# Side-chain substitutions in a minibinder for a Streptomyces DUF4240 protein

The target is a DUF4240 domain-containing protein from Streptomyces.

Target sequence: MNTDEFWHVIDTARSHTTTDHPFDEALVDLLTRRSTQDILAYEERFDALHDALHRWDVWAAAYLIGGGCSDDSFMDFRAGLIAQGRKWYERAATAPDSLADHPEVVRDALHLPCRRGSTAQDRR

Starting binder: PSSRFANVPIDVGEEVARRHPERAERIRALIAEFERLYTDELTPAQTRAFELLYDEAEETVGEEELQRLVDEAMAAN

In silico complex, binder last:
Amino acid sequence: MNTDEFWHVIDTARSHTTTDHPFDEALVDLLTRRSTQDILAYEERFDALHDALHRWDVWAAAYLIGGGCSDDSFMDFRAGLIAQGRKWYERAATAPDSLADHPEVVRDALHLPCRRGSTAQDRR
Amino acid sequence: PSSRFANVPIDVGEEVARRHPERAERIRALIAEFERLYTDELTPAQTRAFELLYDEAEETVGEEELQRLVDEAMAAN
């Protein structure tokens, strides 16, 4: 799964998201139809993008704009930025200070449910 | 600090300390500790210092006024 395919999966999951069908369920529906090799490639890309946002300036954006940020909230926030699509992800990754001008994006990312794999690690 | 977000808690804390002399010694001690621990990397010590300063400001002026001060500080930086 290349970069364009990865973001196409994210965009498709977003287009399938409704009040009764949240993003993480839409994403699981798409991935369960893929080969094991594709799912593993997806997870590798997701983890790399998620790790790239483990930074003070990204954390501070979540905290100051969202009014607080627990360890679980920061995990979810970074996943939510990926779920916002390529354009907003790349803006957050390259110019996180600019998120102060877009509080709606930050607050939306904080409220997107995305609990792949990391929940078991965070039960400490 | 390389991020404008690092200046925000400092600016908010100083304004709250100026308005509330009875809390000023504690708030300025928290500002000094945050500045001492600040790094561009995300560390537990830095986040704890940030949270303590933010929480003290919130306890002093309340959630609504804190958000107004935060918004003003972000716009100024």
């Amino acid at each position: 799964m290349n970069t364009d395919e990865f973001w196409h999966v994210i965009d498709t999951a977003r287009s399938h998201t409704t009040t009764d069908h949240p993003f993480d369920e839409a994403l699981v529906d798409l991935l369960t139809r893929r080969s094991t090799q594709d799912i593993l490639a997806y997870e590798e890309r997701f983890d790399a993008l998620h790790d790239a946002l483990h930074r003070w300036d990204v954390w501070a954006a979540a905290y100051l704009i969202g009014g607080g940020c627990s360890d679980d909230s920061f995990m979810d926030f970074r996943a939510g930025l990926i779920a916002q699509g390529r354009k907003w992800y790349e803006r957050a990754a390259t110019a996180p200070d600019s998120l102060a001008d877009h509080p709606e994006v930050v607050r939306d990312a904080l409220h997107l449910p995305c609990r792949r794999g990391s929940t078991a690690q965070d039960r400490r | 600090p390389s991020s404008r977000f690092a200046n925000v808690p400092i600016d908010v804390g100083e304004e709250v300390a100026r308005r509330h002399p009875e809390r000023a010694e504690r708030i300025r001690a928290l500002i000094a500790e945050f500045e001492r621990l600040y790094t561009d990397e995300l560390t537990p010590a830095q986040t704890r210092a940030f949270e303590l300063l933010y929480d003290e400001a919130e306890e002093t002026v309340g959630e609504e006024e804190l958000q107004r001060l935060v918004d003003e500080a972000m716009a100024a930086n």

Nothing here was measured: every structure and every effect on binding is a model's prediction.

1. The first variant makes two substitutions in the binder's fourth helix, Val70Leu and Met74Phe. Val70 rests against target Leu64, and Met74 against target Ile65. Predicted binding is improved, and this becomes the working design. Leu70 only grazes Leu64, while Phe74 packs against it and reaches target Ala100. Binder Phe5 and Pro9 also gain nonpolar contacts, though Val8 loses one. The aromatic ring may cover this hydrophobic patch better, but neither substitution is tested alone.

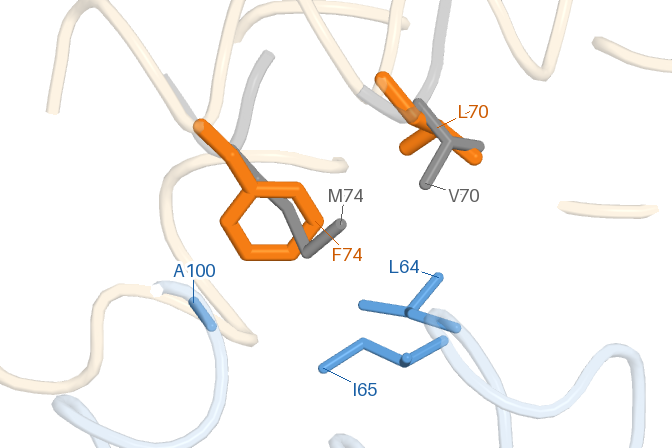
Met74Phe and Val70Leu near target Leu64, Ile65 and Ala100, with old side chains in gray, new ones in orange and target residues in blue. Here and below, any dashes link polar atoms that lie close in one sampled model; the text follows the consensus of the predictions, so the two can differ.

2. Ala6Trp and Gln46Glu both border target Trp56, which Ala6 brushes from the first helix and Gln46 packs against from the third. The pair is expected to reduce affinity sharply and is dropped. Trp6 finds no stable contact with the target, and Glu46 still lies against Trp56. Poorly accommodated bulk or a charge beside the indole ring could be responsible, but the contacts do not settle it.

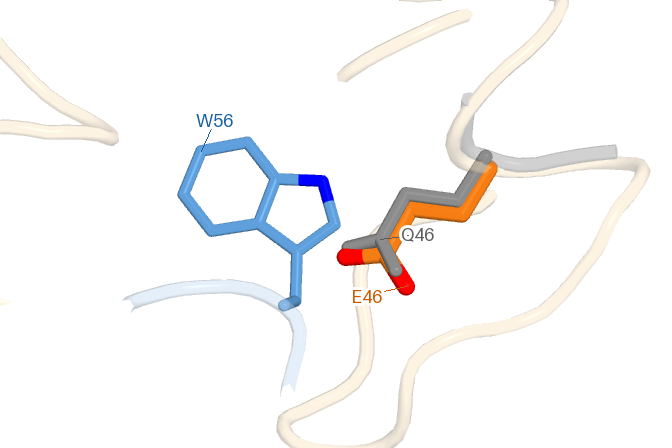
Gln46Glu beside target Trp56.

3. Phe5Leu shrinks a first-helix side chain that spreads across target Asp57, Ala60, Ala61, Leu64, Ile65, Pro96, Asp97, Leu99 and Ala100. The variant is inferior by the score, so Phe5 stays. Leucine no longer reaches Leu64, Ile65, Leu99 or Ala100, and binder Ser3 and Arg4 lose their hydrogen bonds to Asp97. In this setting, the smaller side chain seems to leave the pocket underfilled and loosen its neighbors.

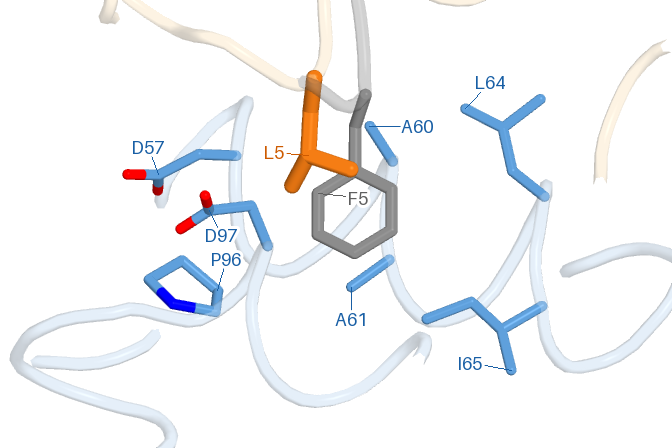
Phe5Leu among target Asp57, Ala60, Ala61, Leu64, Ile65, Pro96 and Asp97.

4. Next come Gln67Asn and Phe74Tyr, in the fourth helix. Gln67 has no consistent partner on the target, whereas Phe74 touches target Leu64 and Ala100. Predicted binding is greatly reduced, and neither is kept. Tyr74 holds Leu64 but loses Ala100, and binder Arg4 loses its salt bridge to target Asp101. A hydroxyl may suit this nonpolar patch poorly, although asparagine, a weaker helix former than glutamine, could share the blame.

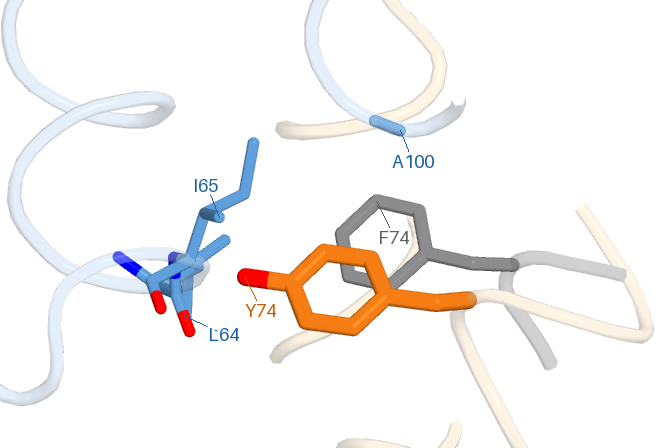
Phe74Tyr near target Leu64, Ile65 and Ala100.

5. Phe5Glu replaces the ring in the pocket around target Ala60, Ala61 and Leu64, while Tyr38Phe removes a hydroxyl from a loop residue lying against target Trp56. The combination is predicted to be very harmful and is discarded. The model can no longer place the binder with confidence. Burying a carboxylate in a largely nonpolar pocket flanked by target Asp57 and Asp97 is a plausible cause, though Tyr38Phe cannot be cleared.

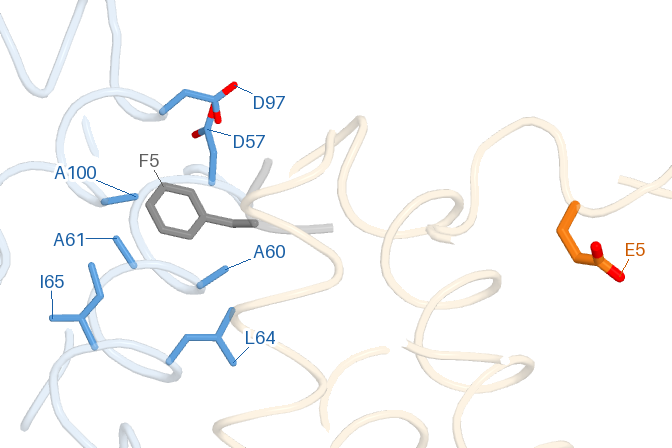
Phe5Glu, with the variant laid onto the earlier design's pose, near target Asp57, Ala60, Ala61, Leu64, Ile65, Asp97 and Ala100.

6. Phe50His alters a third-helix residue that sits among target Trp56, Trp59, Tyr63 and Leu64. This substitution alone is predicted to destabilize the complex severely, and Phe50 is retained. Again, no reliable binding arrangement emerges. Histidine is smaller and more polar, and this hydrophobic cluster probably offers little in return for stripping water from its ring nitrogens.

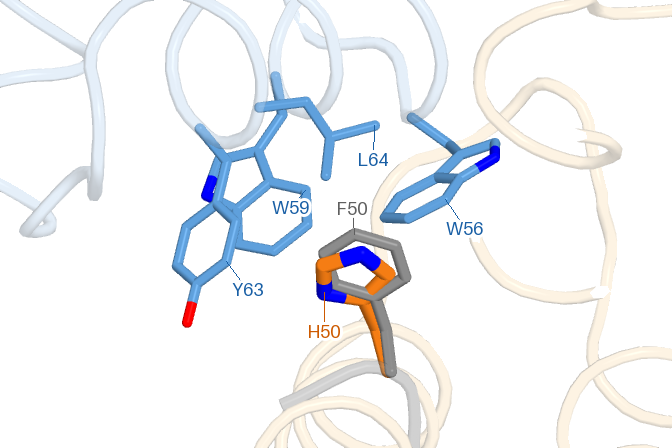
Phe50His among target Trp56, Trp59, Tyr63 and Leu64.

7. This variant pairs Arg4Asp with Phe74Met, which restores the starting residue. Arg4, in the first helix, hydrogen-bonds to target Asp97 and forms a salt bridge with target Asp101; Phe74 covers target Leu64 and Ala100. A large loss of affinity is expected, and the working design stands. The binder shifts, neither new residue keeps a steady hold, and binder Pro9, Glu51 and Tyr54 lose contacts too. Asp4 is likely repelled by the target's aspartates, but the missing ring may also matter.

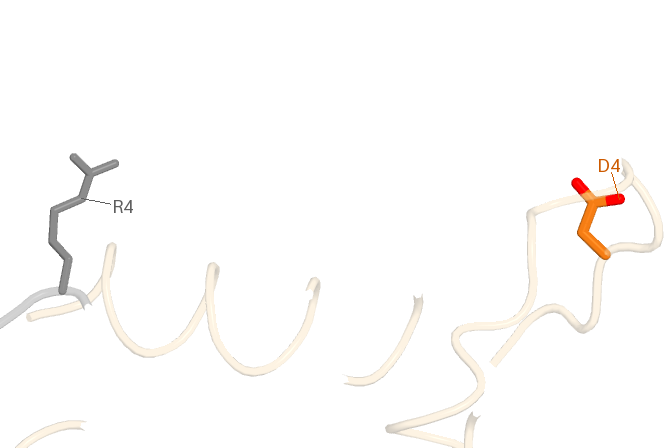
Arg4Asp, with the old binder laid onto the new pose and no target residue close enough to be drawn.

8. Pro9Leu replaces a first-helix proline that touches target Leu64. The substitution is predicted to be helpful and joins the working design. Leu9 itself makes no steady contact with the target. Binder Arg4 now reaches target Ala100, while Ser3 loses its hydrogen bond to target Asp97 and Phe5 slips off target Ile65. These contacts hardly explain the gain. Proline lacks the backbone NH used in helical hydrogen bonding, so leucine may simply make a better helix.

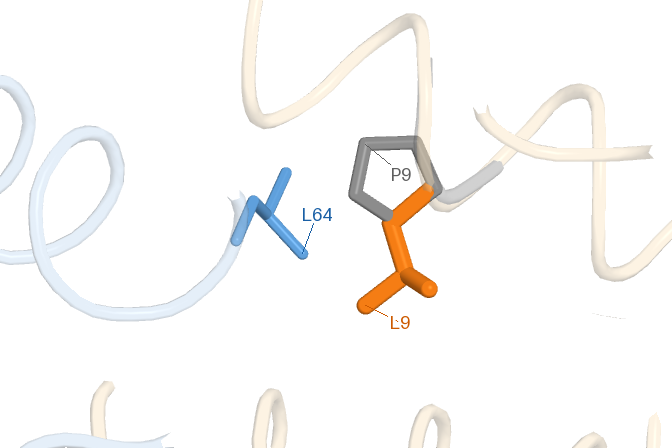
Pro9Leu near target Leu64.

9. Glu51Trp puts a large aromatic residue in the third helix, where glutamate lies against target Trp59 and Tyr63. Predicted binding is reduced, so Glu51 remains. Trp51 touches the same target residues, and binder Phe5 regains target Ile65. The contacts give no clear reason for the decline, though the extra bulk evidently finds no new partner.

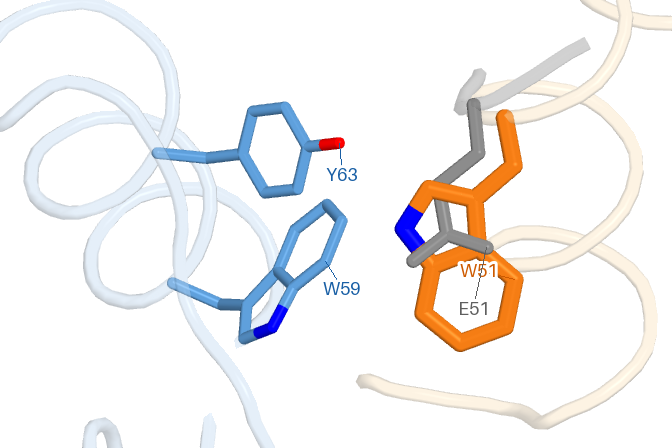
Glu51Trp beside target Trp59 and Tyr63.

10. Phe5Leu returns, now together with Thr60Val and with Leu9 in place. Phe5 currently touches target Ala60, Ala61, Leu64, Asp97 and Ala100, while binder Thr60, in the third helix, makes no steady target contact. The pair is expected to enhance affinity, and both substitutions are carried forward. Leu5 gives up Ala100 but adds target Trp56 and Asp57, and Val60 stays off the interface. Binder Leu9 now meets Leu64, Phe50 gains Ala60, and Arg4 moves its salt bridge from target Asp101 to Asp97. Since Phe5Leu scored lower in variant 3, context appears to matter: Leu9 may let the helix settle around a smaller side chain, or Val60 may supply the benefit.

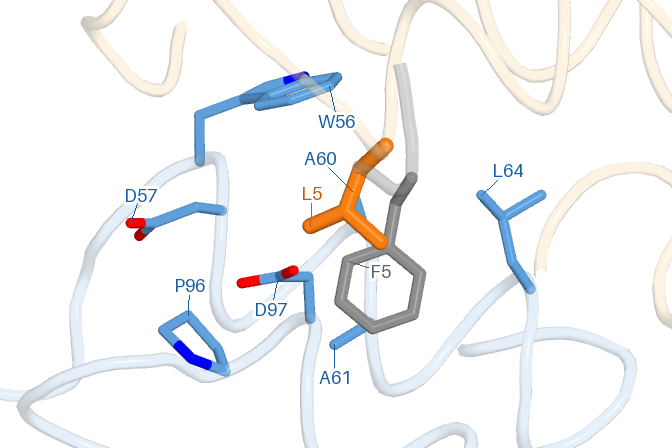
Phe5Leu among target Trp56, Asp57, Ala60, Ala61, Leu64, Pro96 and Asp97.

11. Leu5Phe restores the ring where leucine spans the pocket from target Trp56 to Asp97, and Tyr54Trp enlarges a third-helix residue resting on target Tyr63 and Leu64. The result is inferior by the score and is set aside. Phe5 reaches target Ile65, Pro96 and Ala100 but leaves Trp56, while Trp54 keeps the tyrosine's partners. Binder Leu9 loses Leu64, and Phe50 loses target Ala60. The larger rings may hold their neighbors away from the surface, though their separate effects are unknown.

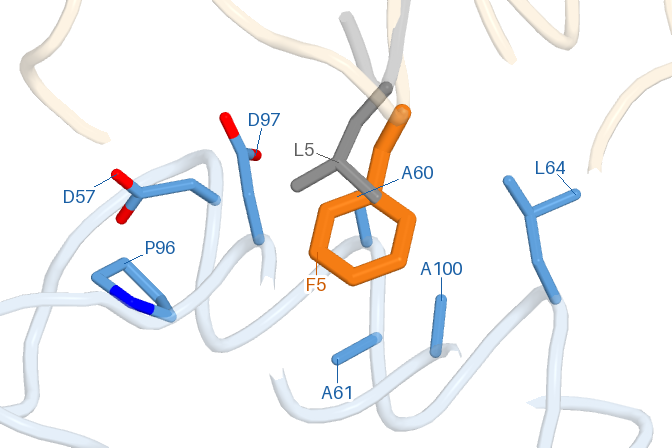
Leu5Phe among target Asp57, Ala60, Ala61, Leu64, Pro96, Asp97 and Ala100.

12. In Phe34Trp and Gln67His, the old residues are a second-helix ring packed against target Trp56 and a fourth-helix glutamine that now skims target Leu64. Together they are predicted to destabilize the complex markedly, and both are left behind. Trp34 still meets Trp56, and His67 makes only glancing contact with target Gly67. So little changes at the interface that the cause is unclear; tryptophan might crowd the binder's own core.

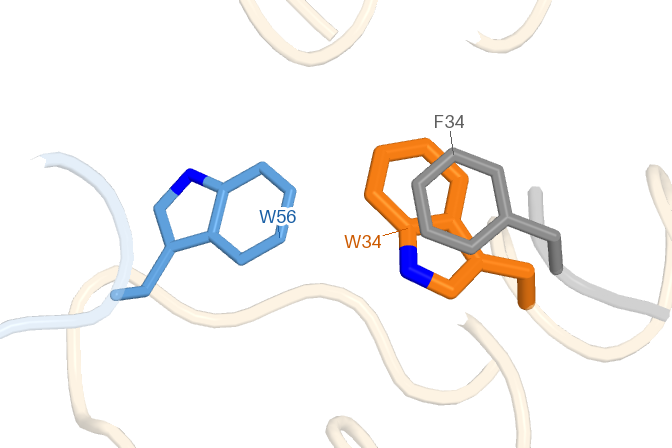
Phe34Trp beside target Trp56.

13. Leu42Ile changes a loop residue nestled among the target's His54, Arg55, Trp56, Trp59 and Phe74, and Glu51Tyr revisits the position beside Trp59 and Tyr63. Predicted binding falls steeply, leaving the working design as it was. Ile42 loses Trp59, Tyr51 gains no partners, and binder Phe50 loses target Ala60. Isoleucine branches closer to the backbone and may fit this pocket less well. However, an aromatic residue at position 51 was already unfavorable in variant 9, so both could contribute.

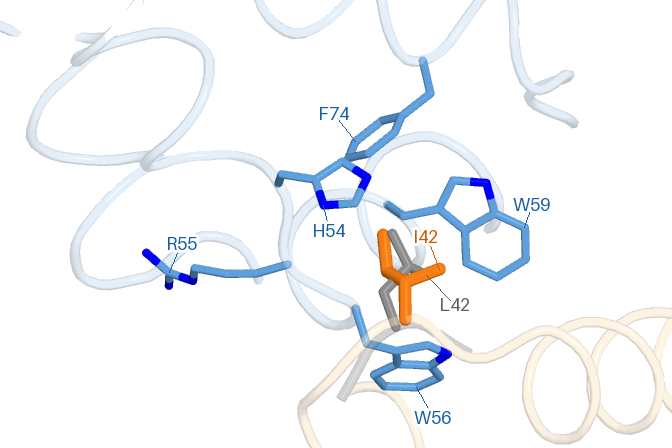
Leu42Ile among the target's His54, Arg55, Trp56, Trp59 and Phe74.

14. Leu5Val shortens the side chain touching target Trp56, Asp57, Ala60, Ala61, Leu64 and Asp97, while Leu70Glu adds a charge where leucine grazes Leu64. This variant is far inferior by the score and goes no further. Val5 falls short of Trp56 and Asp57, and Glu70 presses against Leu64. An underfilled pocket and a carboxylate on a hydrophobic surface are both reasonable explanations.

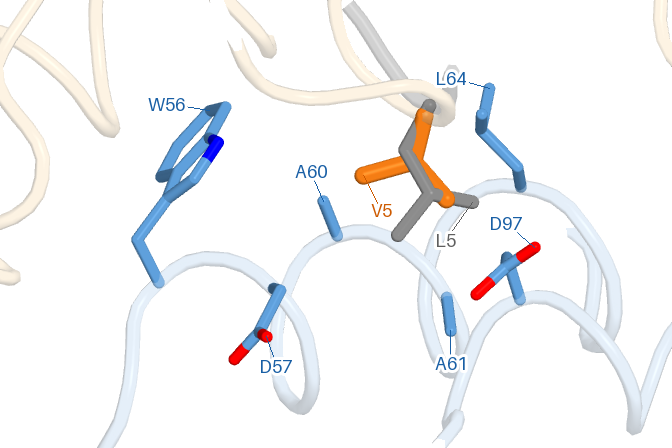
Leu5Val among target Trp56, Asp57, Ala60, Ala61, Leu64 and Asp97.

15. Phe50Ile tries an aliphatic side chain in place of the ring contacting target Trp56, Trp59, Ala60, Tyr63 and Leu64. It is expected to reduce affinity and is not adopted. Ile50 keeps the aromatic partners but loses Ala60 and Leu64. Binder Gln46 gains a hydrogen bond to Trp56, while Glu51 loses Trp59. Taken with Phe50His, this suggests that the site needs both nonpolar character and the reach of a phenyl ring.

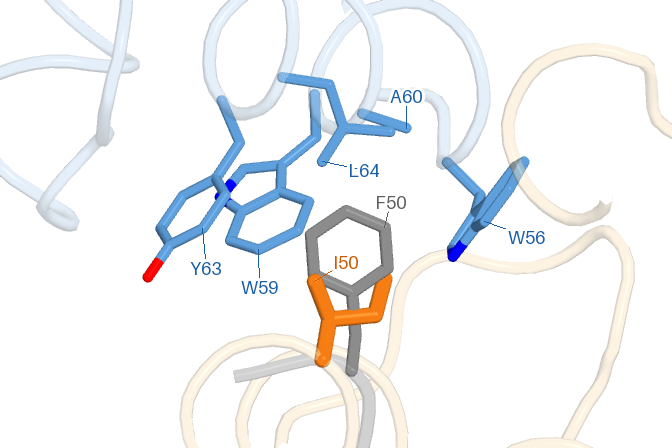
Phe50Ile among target Trp56, Trp59, Ala60, Tyr63 and Leu64.

16. Arg4Lys keeps the positive charge of a residue that packs against target Asp97, forms a salt bridge with it and hydrogen-bonds to its backbone. The substitution is predicted to be harmful, so Arg4 stays. Lys4 makes only marginal contact with Asp97, although binder Gln46 again hydrogen-bonds to target Trp56. Charge alone seems insufficient: arginine's longer side chain and guanidinium group can probably engage carboxylate and backbone together.

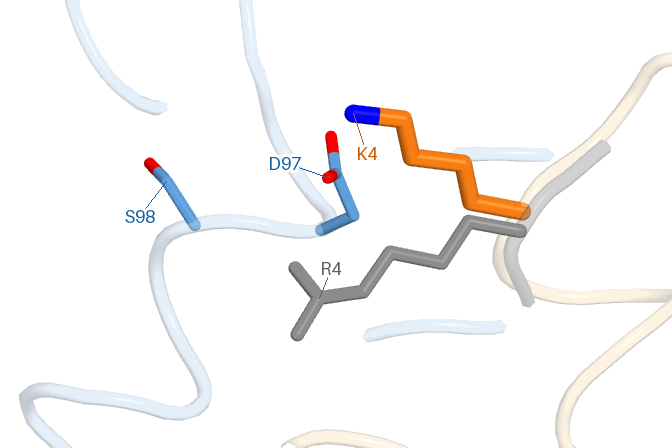
Arg4Lys near target Asp97 and Ser98.

The best design overall is variant 10, which carries Phe5Leu, Pro9Leu, Thr60Val, Val70Leu and Met74Phe. Its interface is modelled with confidence, and its predicted binding is greatly improved over the start.

Final binder: PSSRLANVLIDVGEEVARRHPERAERIRALIAEFERLYTDELTPAQTRAFELLYDEAEEVVGEEELQRLLDEAFAAN

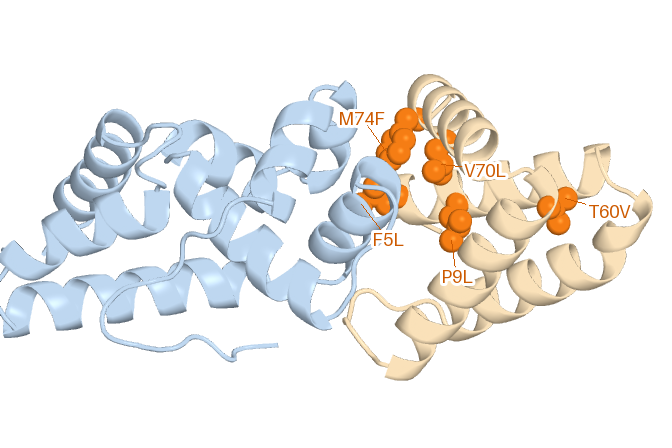
The whole final complex, with the target in pale blue, the binder in pale orange and side chains that differ from the start as orange spheres.

For this target, the predictions favor a binder that closely covers the hydrophobic surface formed by Trp56, Trp59, Ala60, Tyr63 and Leu64. Binder position 50 is central and does best with phenylalanine. Binder Leu42 fills the pocket beside the target tryptophans, Phe34, Tyr38 and Gln46 surround Trp56, and Glu51 and Tyr54 lie along Tyr63. Binder position 5 appears to need a sizable nonpolar side chain, with phenylalanine preferred alongside Pro9 and leucine doing well alongside Leu9 and Val60. Binder Phe74, introduced together with Leu70, covers target Leu64, Ile65 and Ala100.

The predictions also favor arginine at binder position 4, facing target Asp97, and leucine over proline at position 9. They argue against a smaller or more polar residue at 50, lysine at 4 and tryptophan at 51. With less certainty, because these came in pairs, they discourage acidic residues at binder positions 4, 5, 46 and 70, valine at 5, isoleucine at 42, tyrosine at 51 or 74, and tryptophan at 6, 34 or 54.